# Designing a minibinder for a DUF3861 protein

The target is a DUF3861 domain-containing protein from Acidobacteriaceae.

Target sequence: MPLFRITVEPLPAASSALPEDASALVFDVDNHDDIIAIARRMNGRFDLDEPTSQAFAIGLKLFGEVILKNRQREPFSLIRPAMADFMKAVKGQHTSDSSAQ

Starting binder: SGEAYAAYTNVVIAFFSGDLPEEVFKKAVELVNLYDKLANGNESPESYRKVIKSAQEMIEVAKKHGQSKLRVEILEEFKAAAEKAFKKYLQ

In silico complex, binder last:
Amino acid sequence: MPLFRITVEPLPAASSALPEDASALVFDVDNHDDIIAIARRMNGRFDLDEPTSQAFAIGLKLFGEVILKNRQREPFSLIRPAMADFMKAVKGQHTSDSSAQ
Amino acid sequence: SGEAYAAYTNVVIAFFSGDLPEEVFKKAVELVNLYDKLANGNESPESYRKVIKSAQEMIEVAKKHGQSKLRVEILEEFKAAAEKAFKKYLQ
Repeated sequence: MPLFRITVEPLPAASSALPEDASALVFDVDNHDDIIAIARRMNGRFDLDEPTSQAFAIGLKLFGEVILKNRQREPFSLIRPAMADFMKAVKGQHTSDSSAQ
Repeated sequence: SGEAYAAYTNVVIAFFSGDLPEEVFKKAVELVNLYDKLANGNESPESYRKVIKSAQEMIEVAKKHGQSKLRVEILEEFKAAAEKAFKKYLQ
């Protein structure tokens, strides 16, 4: 099972340097999908630029796993119907074939 | 039934958020289409049997392609909920 390290590093503002004690948030996640490969294939979809596409894809995978692992309790259960509709819409852009009959 | 619908939404989230082997993806689309028909006023013994059969086939295809334990668990939850809903429908 592939592991991924997520790192969020603060960047300096144009008018100031980072504090000396500024540090990245670093944590490891398991994922059965190659989330980097998914992010790359999402690039350019929905007229999103590359940084936005990558943030969307990574955010979707990380958030989705939390929702599924906690699917039986609030607040995680509250978003489930809307999230399912959203996921069908995302995939529906590439699944318009009705020949299954 | 609300339980079958809830389990169905978990299947959608689990399978439509990532890359799938082509065979797994085709089974996922098939299951979604069958359940959407059933949920939109096409309840019959035949529609329940088709959904339950499709769910079982998707479980086998997911296992064949090494899909995660979580994905298989969510499919098994849906199949069980659909079977429970079918039993209630027949009463």

All structures and binding changes here are computed predictions, not laboratory measurements.

1. We begin in the binder's first helix with Tyr5 to Phe, Tyr8 to Asp and Asn10 to Glu. Tyr5 grazes target Pro81, Tyr8 hydrogen-bonds to target Lys88, and Asn10 rests against target Arg71. Predicted binding is far weaker. The model cannot place this variant reliably, so contacts offer no explanation.

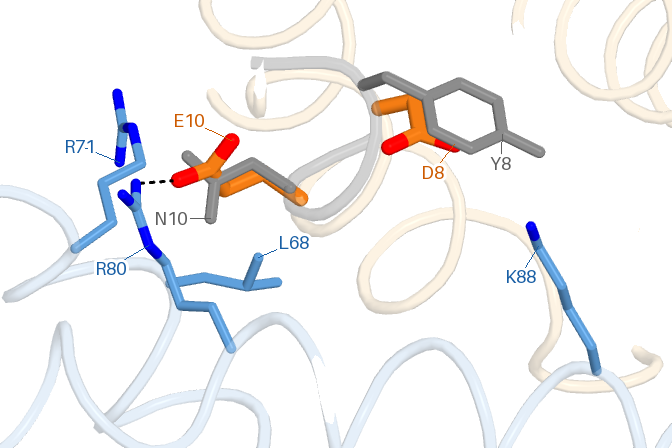
Asn10 to Glu and Tyr8 to Asp, with old side chains gray, new ones orange, and target Leu68, Arg71, Arg80 and Lys88 blue. The close-ups each come from a single predicted structure, whose polar contacts are dashed; the description keeps to bonds found in a majority of the models.

2. Next come Ala6 to Gln and Val12 to Met in helix 1, with Leu70 to Tyr in helix 4. The originals brush target Arg80, meet target Ala84 and Lys88, and contact target Leu68, respectively. This variant is much less likely to bind, by the model. No dependable complex emerges; each side chain grows, so crowding is possible.

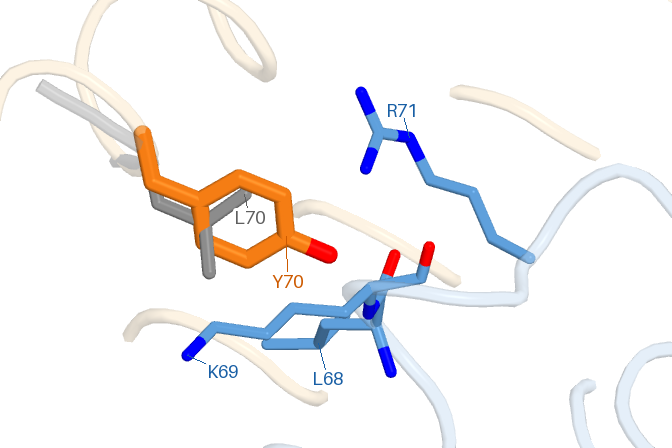
Leu70 to Tyr, overlaid on the parent's pose, with target Leu68, Lys69 and Arg71.

3. Phe25 to Met, in helix 2, accompanies Ser68 to Gly in a loop and Glu73 to Asp in helix 4. Phe25 touches target Lys91 and Thr95, Ser68 touches target His32, and Glu73 salt-bridges to target Arg71. Predicted binding is essentially unchanged, and the parent sequence stays. Met25 retains Lys91, but the other interactions fade, suggesting they contribute little here.

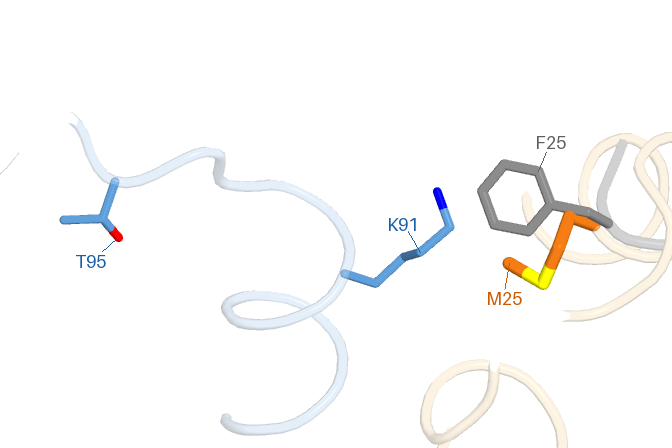
Phe25 to Met, with target Lys91 and Thr95.

4. Now consider Ala6 to Val and Asp19 to Pro. Ala6 skims target Arg80, while Asp19, in the loop after helix 1, contacts target Ile38 and salt-bridges to target Arg41. The pair is predicted to impair binding. Val6 settles against Arg80, and Pro19 touches Ile38 and Arg41 without the bridge. Proline may constrain the loop unfavorably.

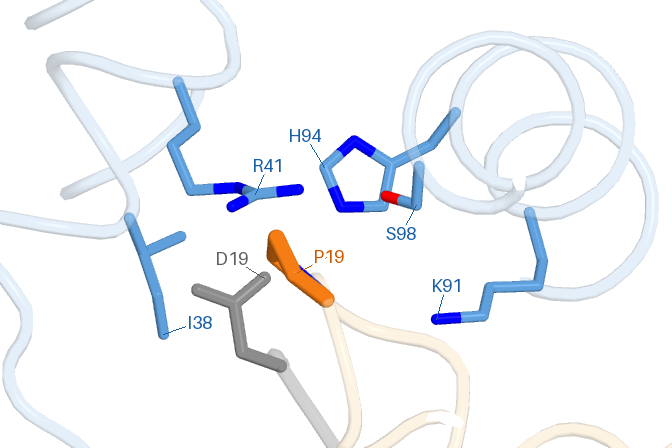
Asp19 to Pro, with target Ile38, Arg41 and Lys91.

5. The replacements are Ile13 to Thr, Phe25 to Leu and Glu77 to Met. Ile13, in helix 1, nestles among target Leu68, Arg80, Met83 and Ala84; Phe25 meets target Lys91 and Thr95; Glu77, in helix 4, pairs with target Arg71. We expect a weaker binder. Thr13 keeps only Leu68 and Met83, Leu25 makes glancing contact, and Met77 cannot form a salt bridge. Poorer filling of the hydrophobic patch around position 13 plausibly contributes.

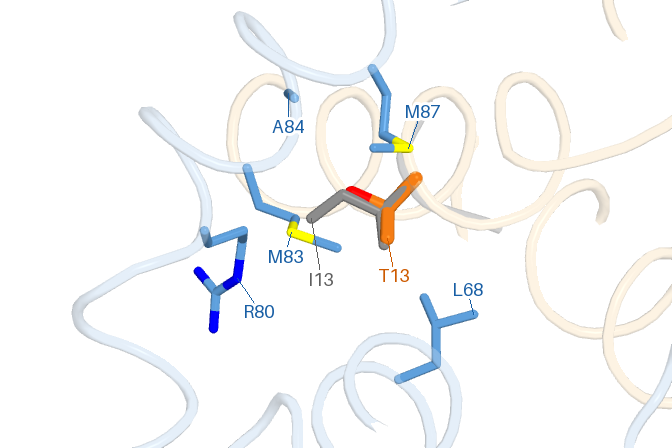
Ile13 to Thr, with target Leu68, Arg80, Met83 and Ala84.

6. Here Phe16 to Trp joins Leu70 to Glu and Ile74 to Lys. The loop's Phe16 lies against target Met87, Lys88 and Lys91. Both helix 4 residues cover target Leu68, with Ile74 also reaching target Arg71. The combination is expected to reduce affinity sharply. The binder's placement becomes uncertain, perhaps because charges suit Leu68 poorly or tryptophan is too bulky.

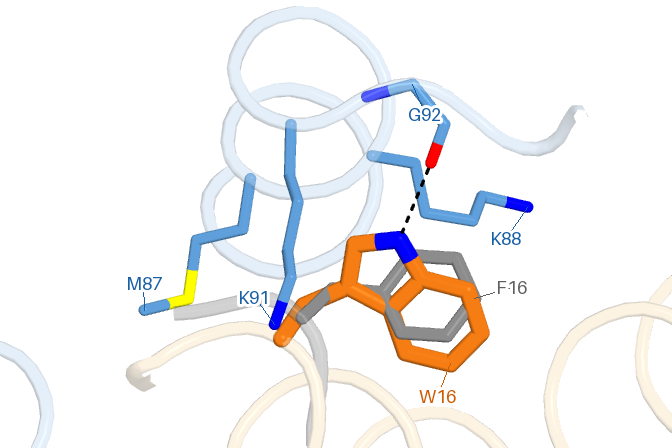
Phe16 to Trp, with target Met87, Lys88 and Lys91.

7. We turn to Thr9 to Tyr, Asn10 to Asp and Asp36 to Glu. In helix 1, Thr9 hydrogen-bonds to target Arg80 and touches target Ala84, while Asn10 meets target Arg71. Asp36, in helix 2, pairs with target Lys88. Predicted binding is stronger, and this becomes the parent sequence. Tyr9 gives up the hydrogen bond but reaches target Pro81, Asp10 bridges both arginines, and Glu36 keeps Lys88. Broader packing and complementary charge probably both help.

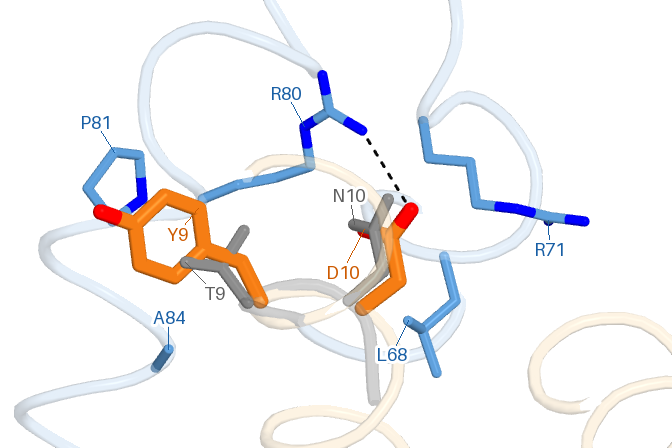
Thr9 to Tyr and Asn10 to Asp, with target Arg71, Arg80, Pro81 and Ala84.

8. This variant combines Ala14 to Tyr, Val29 to Tyr and Asn40 to Tyr. Ala14, in helix 1, sits against target Leu68. In helix 2, Val29 grazes target Gln93 and Asn40 has no stable partner. Predicted binding is much weaker. There is no trustworthy pose to inspect, though a ring may not fit where alanine already meets the target.

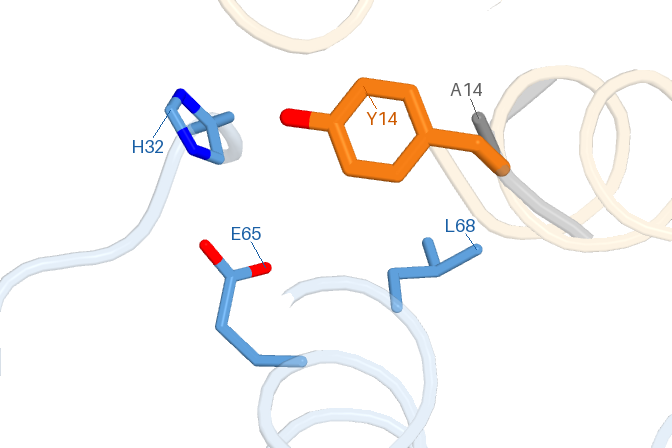
Ala14 to Tyr, with target His32, Glu65 and Leu68.

9. Within the loop, we have Phe16 to Tyr, Gly18 to Leu and Leu20 to Glu. Phe16 contacts target Met87, Lys88, Lys91 and Gln93; Gly18's backbone hydrogen-bonds to that Lys91; Leu20 has no steady partner. The set is predicted to improve binding and is carried forward. Tyr16 keeps all but Gln93, Glu20 stays free, and Ser17 takes over the backbone bond. Leu18 reaches target Ile38, Met42, Ala57 and Leu60, and filling this hydrophobic pocket is the likeliest benefit.

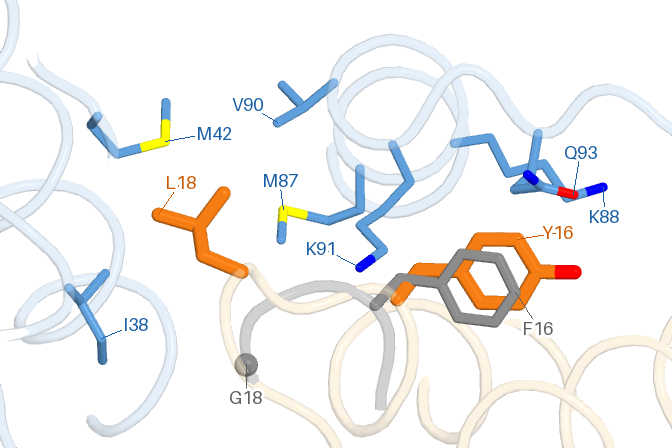
Gly18 to Leu and Phe16 to Tyr, with target Ile38, Met42, Met87, Lys88 and Lys91.

10. Next are Leu18 to Phe, Glu36 to Ala and Glu77 to Leu. Leu18 occupies the pocket, and the glutamates pair with target Lys88 and Arg71, respectively. This variant is less likely to bind, by the model. Phe18 stays in the pocket, exchanging target Ala57 for Val90, while both salt bridges vanish. Lost charge pairing could explain the result without implicating the ring.

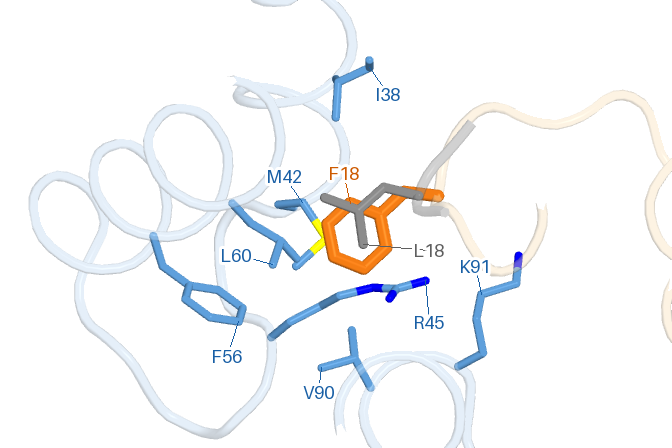
Leu18 to Phe, with target Ile38, Met42, Leu60 and Val90.

11. Take Phe25 to Leu, Val32 to Asp and Leu70 to Phe. Phe25 touches target Lys91, Val32 in the same helix brushes target Lys88, and Leu70 meets target Leu68 and Lys69. Affinity is expected to fall. Leu25 and Phe70 retain those partners, and Asp32 bridges to Lys88. However, binder Ile74 loses target Arg71, and binder Arg71 switches from target Glu65 to Asp33, suggesting an unhelpful shift of helix 4.

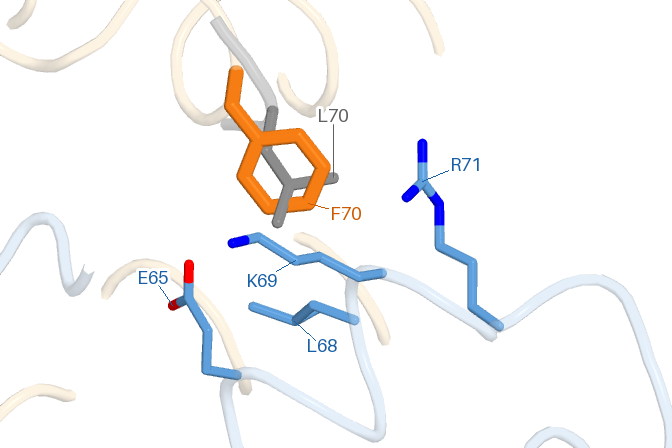
Leu70 to Phe, with target Glu65, Leu68, Lys69 and Arg71.

12. Now Tyr8 to Phe accompanies Ser17 to Asp. Tyr8 hydrogen-bonds to target Lys88, and the loop's Ser17 bonds through its backbone to target Lys91. Predicted binding stays about level, so the parent sequence stands. Phe8 loses its contact; Asp17 keeps the backbone bond and pairs with target Lys61, but approaches the like-charged target Asp33. Gains and losses may cancel.

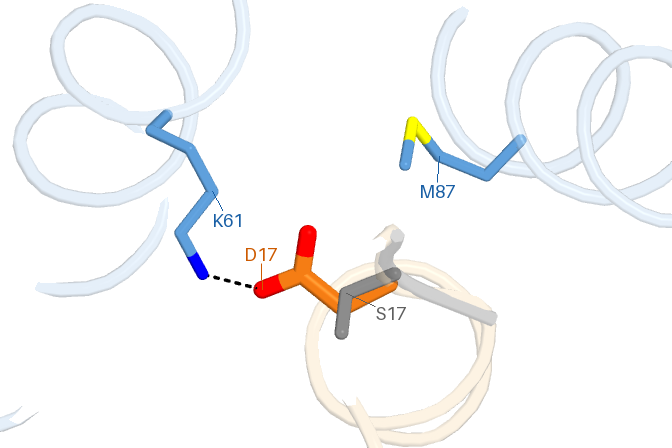
Ser17 to Asp, with target Lys61 and Met87.

13. Ser17 to Asp returns, with Asp19 to Gly. Ser17 holds its backbone bond, while Asp19 now pairs with target Lys61 and presses against target Ile38 and Asp33. These replacements are expected to enhance affinity, giving a new parent sequence. Asp17 takes over Lys61 and touches target Met87, Gly19 makes only light contact, and Leu18's backbone bonds to Lys61. Moving the charge may seat the loop better, although Asp17 also lies near Asp33.

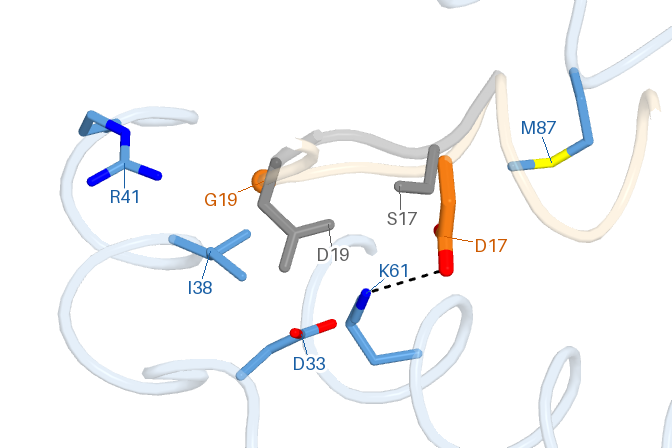
Ser17 to Asp and Asp19 to Gly, with target Asp33, Ile38, Lys61 and Met87.

14. We come to Ala6 to Leu, Lys37 to Ser and Asn40 to Lys. Ala6 skims target Arg80; the other two, in helix 2, have no lasting target contact. The model expects comparable binding, and the parent sequence remains. Leu6 also just skims Arg80 and the others stay unengaged, so these positions appear peripheral.

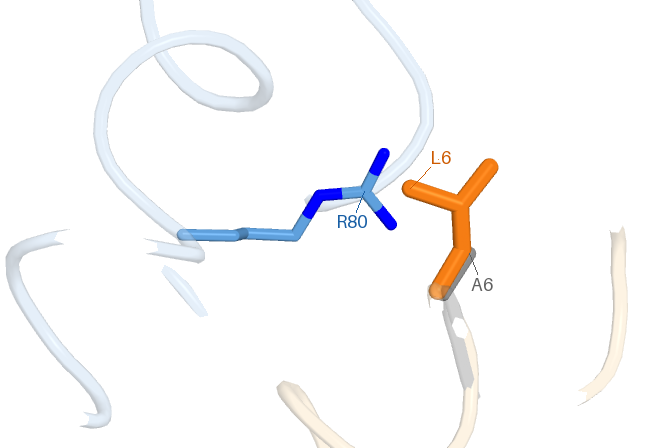
Ala6 to Leu, with target Arg80.

15. This variant carries Asp10 to Gln, Glu73 to Asp and Ile74 to Leu. Asp10 bridges target Arg71 and Arg80, Glu73 pairs with that Arg71, and Ile74 touches it and target Leu68. Predicted binding is weaker. Leu74 preserves the packing, but neutral Gln10 merely touches the arginines and the shorter Asp73 loses contact. The missing salt bridges are the probable cost.

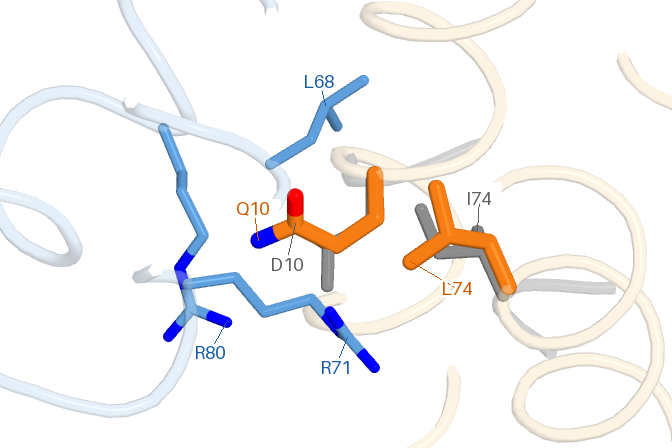
Asp10 to Gln and Ile74 to Leu, with target Leu68, Arg71 and Arg80.

16. Consider Tyr9 to Asn, Tyr16 to Phe and Leu18 to Gly. Tyr9 covers target Arg80, Pro81 and Ala84; Tyr16 covers target Met87, Lys88 and Lys91; Leu18 fills the pocket. This is expected to be a weaker binder. Asn9 and Phe16 keep those partners, but Gly18 offers only a backbone bond to target Arg41, and Asp17 loses target Met87 and Lys91. The emptied pocket probably matters most.

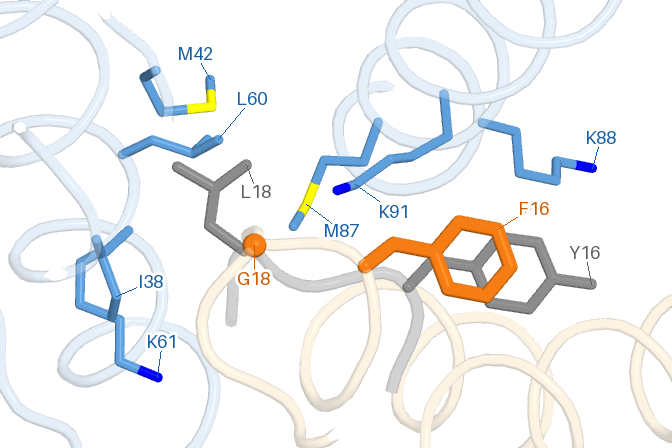
Leu18 to Gly and Tyr16 to Phe, with target Ile38, Met42, Leu60, Met87 and Lys91.

17. Here we have Ala6 to Met, Leu18 to Ala and Gly19 to Met. Ala6 grazes target Arg80, Leu18 fills the pocket and bonds to target Lys61, and Gly19 brushes target Ile38 and Arg41. The changes are predicted to impair binding. All three new residues make only faint contact, and Asp17 loses its bond to target Lys91. Binder Glu20 gains a salt bridge to Arg41, which apparently cannot compensate for the vacated pocket.

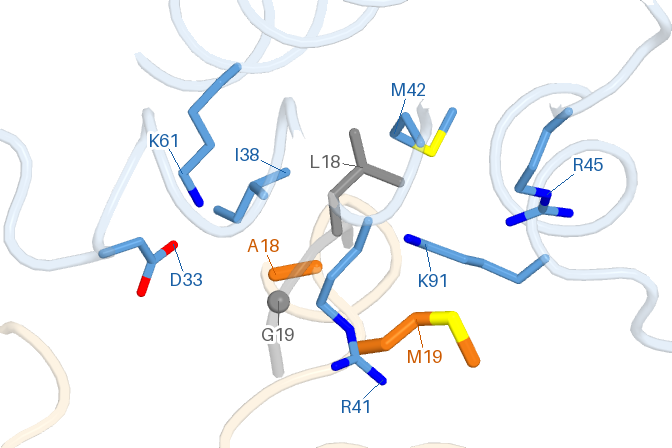
Leu18 to Ala and Gly19 to Met, with target Ile38, Arg41, Met42 and Lys61.

The best design is variant 13, which also carries the replacements from variants 7 and 9. Its interface is modelled with confidence, and its predicted binding is far stronger than the starting binder's.

Final binder: SGEAYAAYYDVVIAFYDLGEPEEVFKKAVELVNLYEKLANGNESPESYRKVIKSAQEMIEVAKKHGQSKLRVEILEEFKAAAEKAFKKYLQ

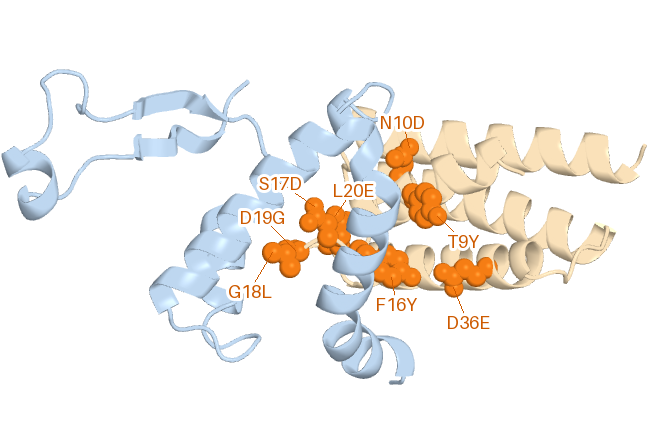
The final complex, with the target pale blue, the binder pale orange, and side chains that differ from the start as orange spheres.

What does this target want? Replacements always came in groups, so individual roles are inferred. The predictions favor a hydrophobic center: leucine at binder position 18 in the pocket of target Ile38, Met42, Ala57 and Leu60, isoleucine at 13 against target Leu68 and Met83, and an aromatic ring at 16 over target Met87. Tyr9, Val12, Ala14, Leu70 and Ile74 extend the binder's packing.

Around that center, they favor acidic binder residues facing the target's basic ones: Asp10 between Arg71 and Arg80, Glu77 beside Arg71, Glu36 beside Lys88, and Asp17 beside Lys61, accompanied by glycine at 19. They disfavor combinations that shrink positions 13 or 18, neutralize 10, 36 or 77, add bulk at 12, 14 or 70, or put charges against the target's Leu68.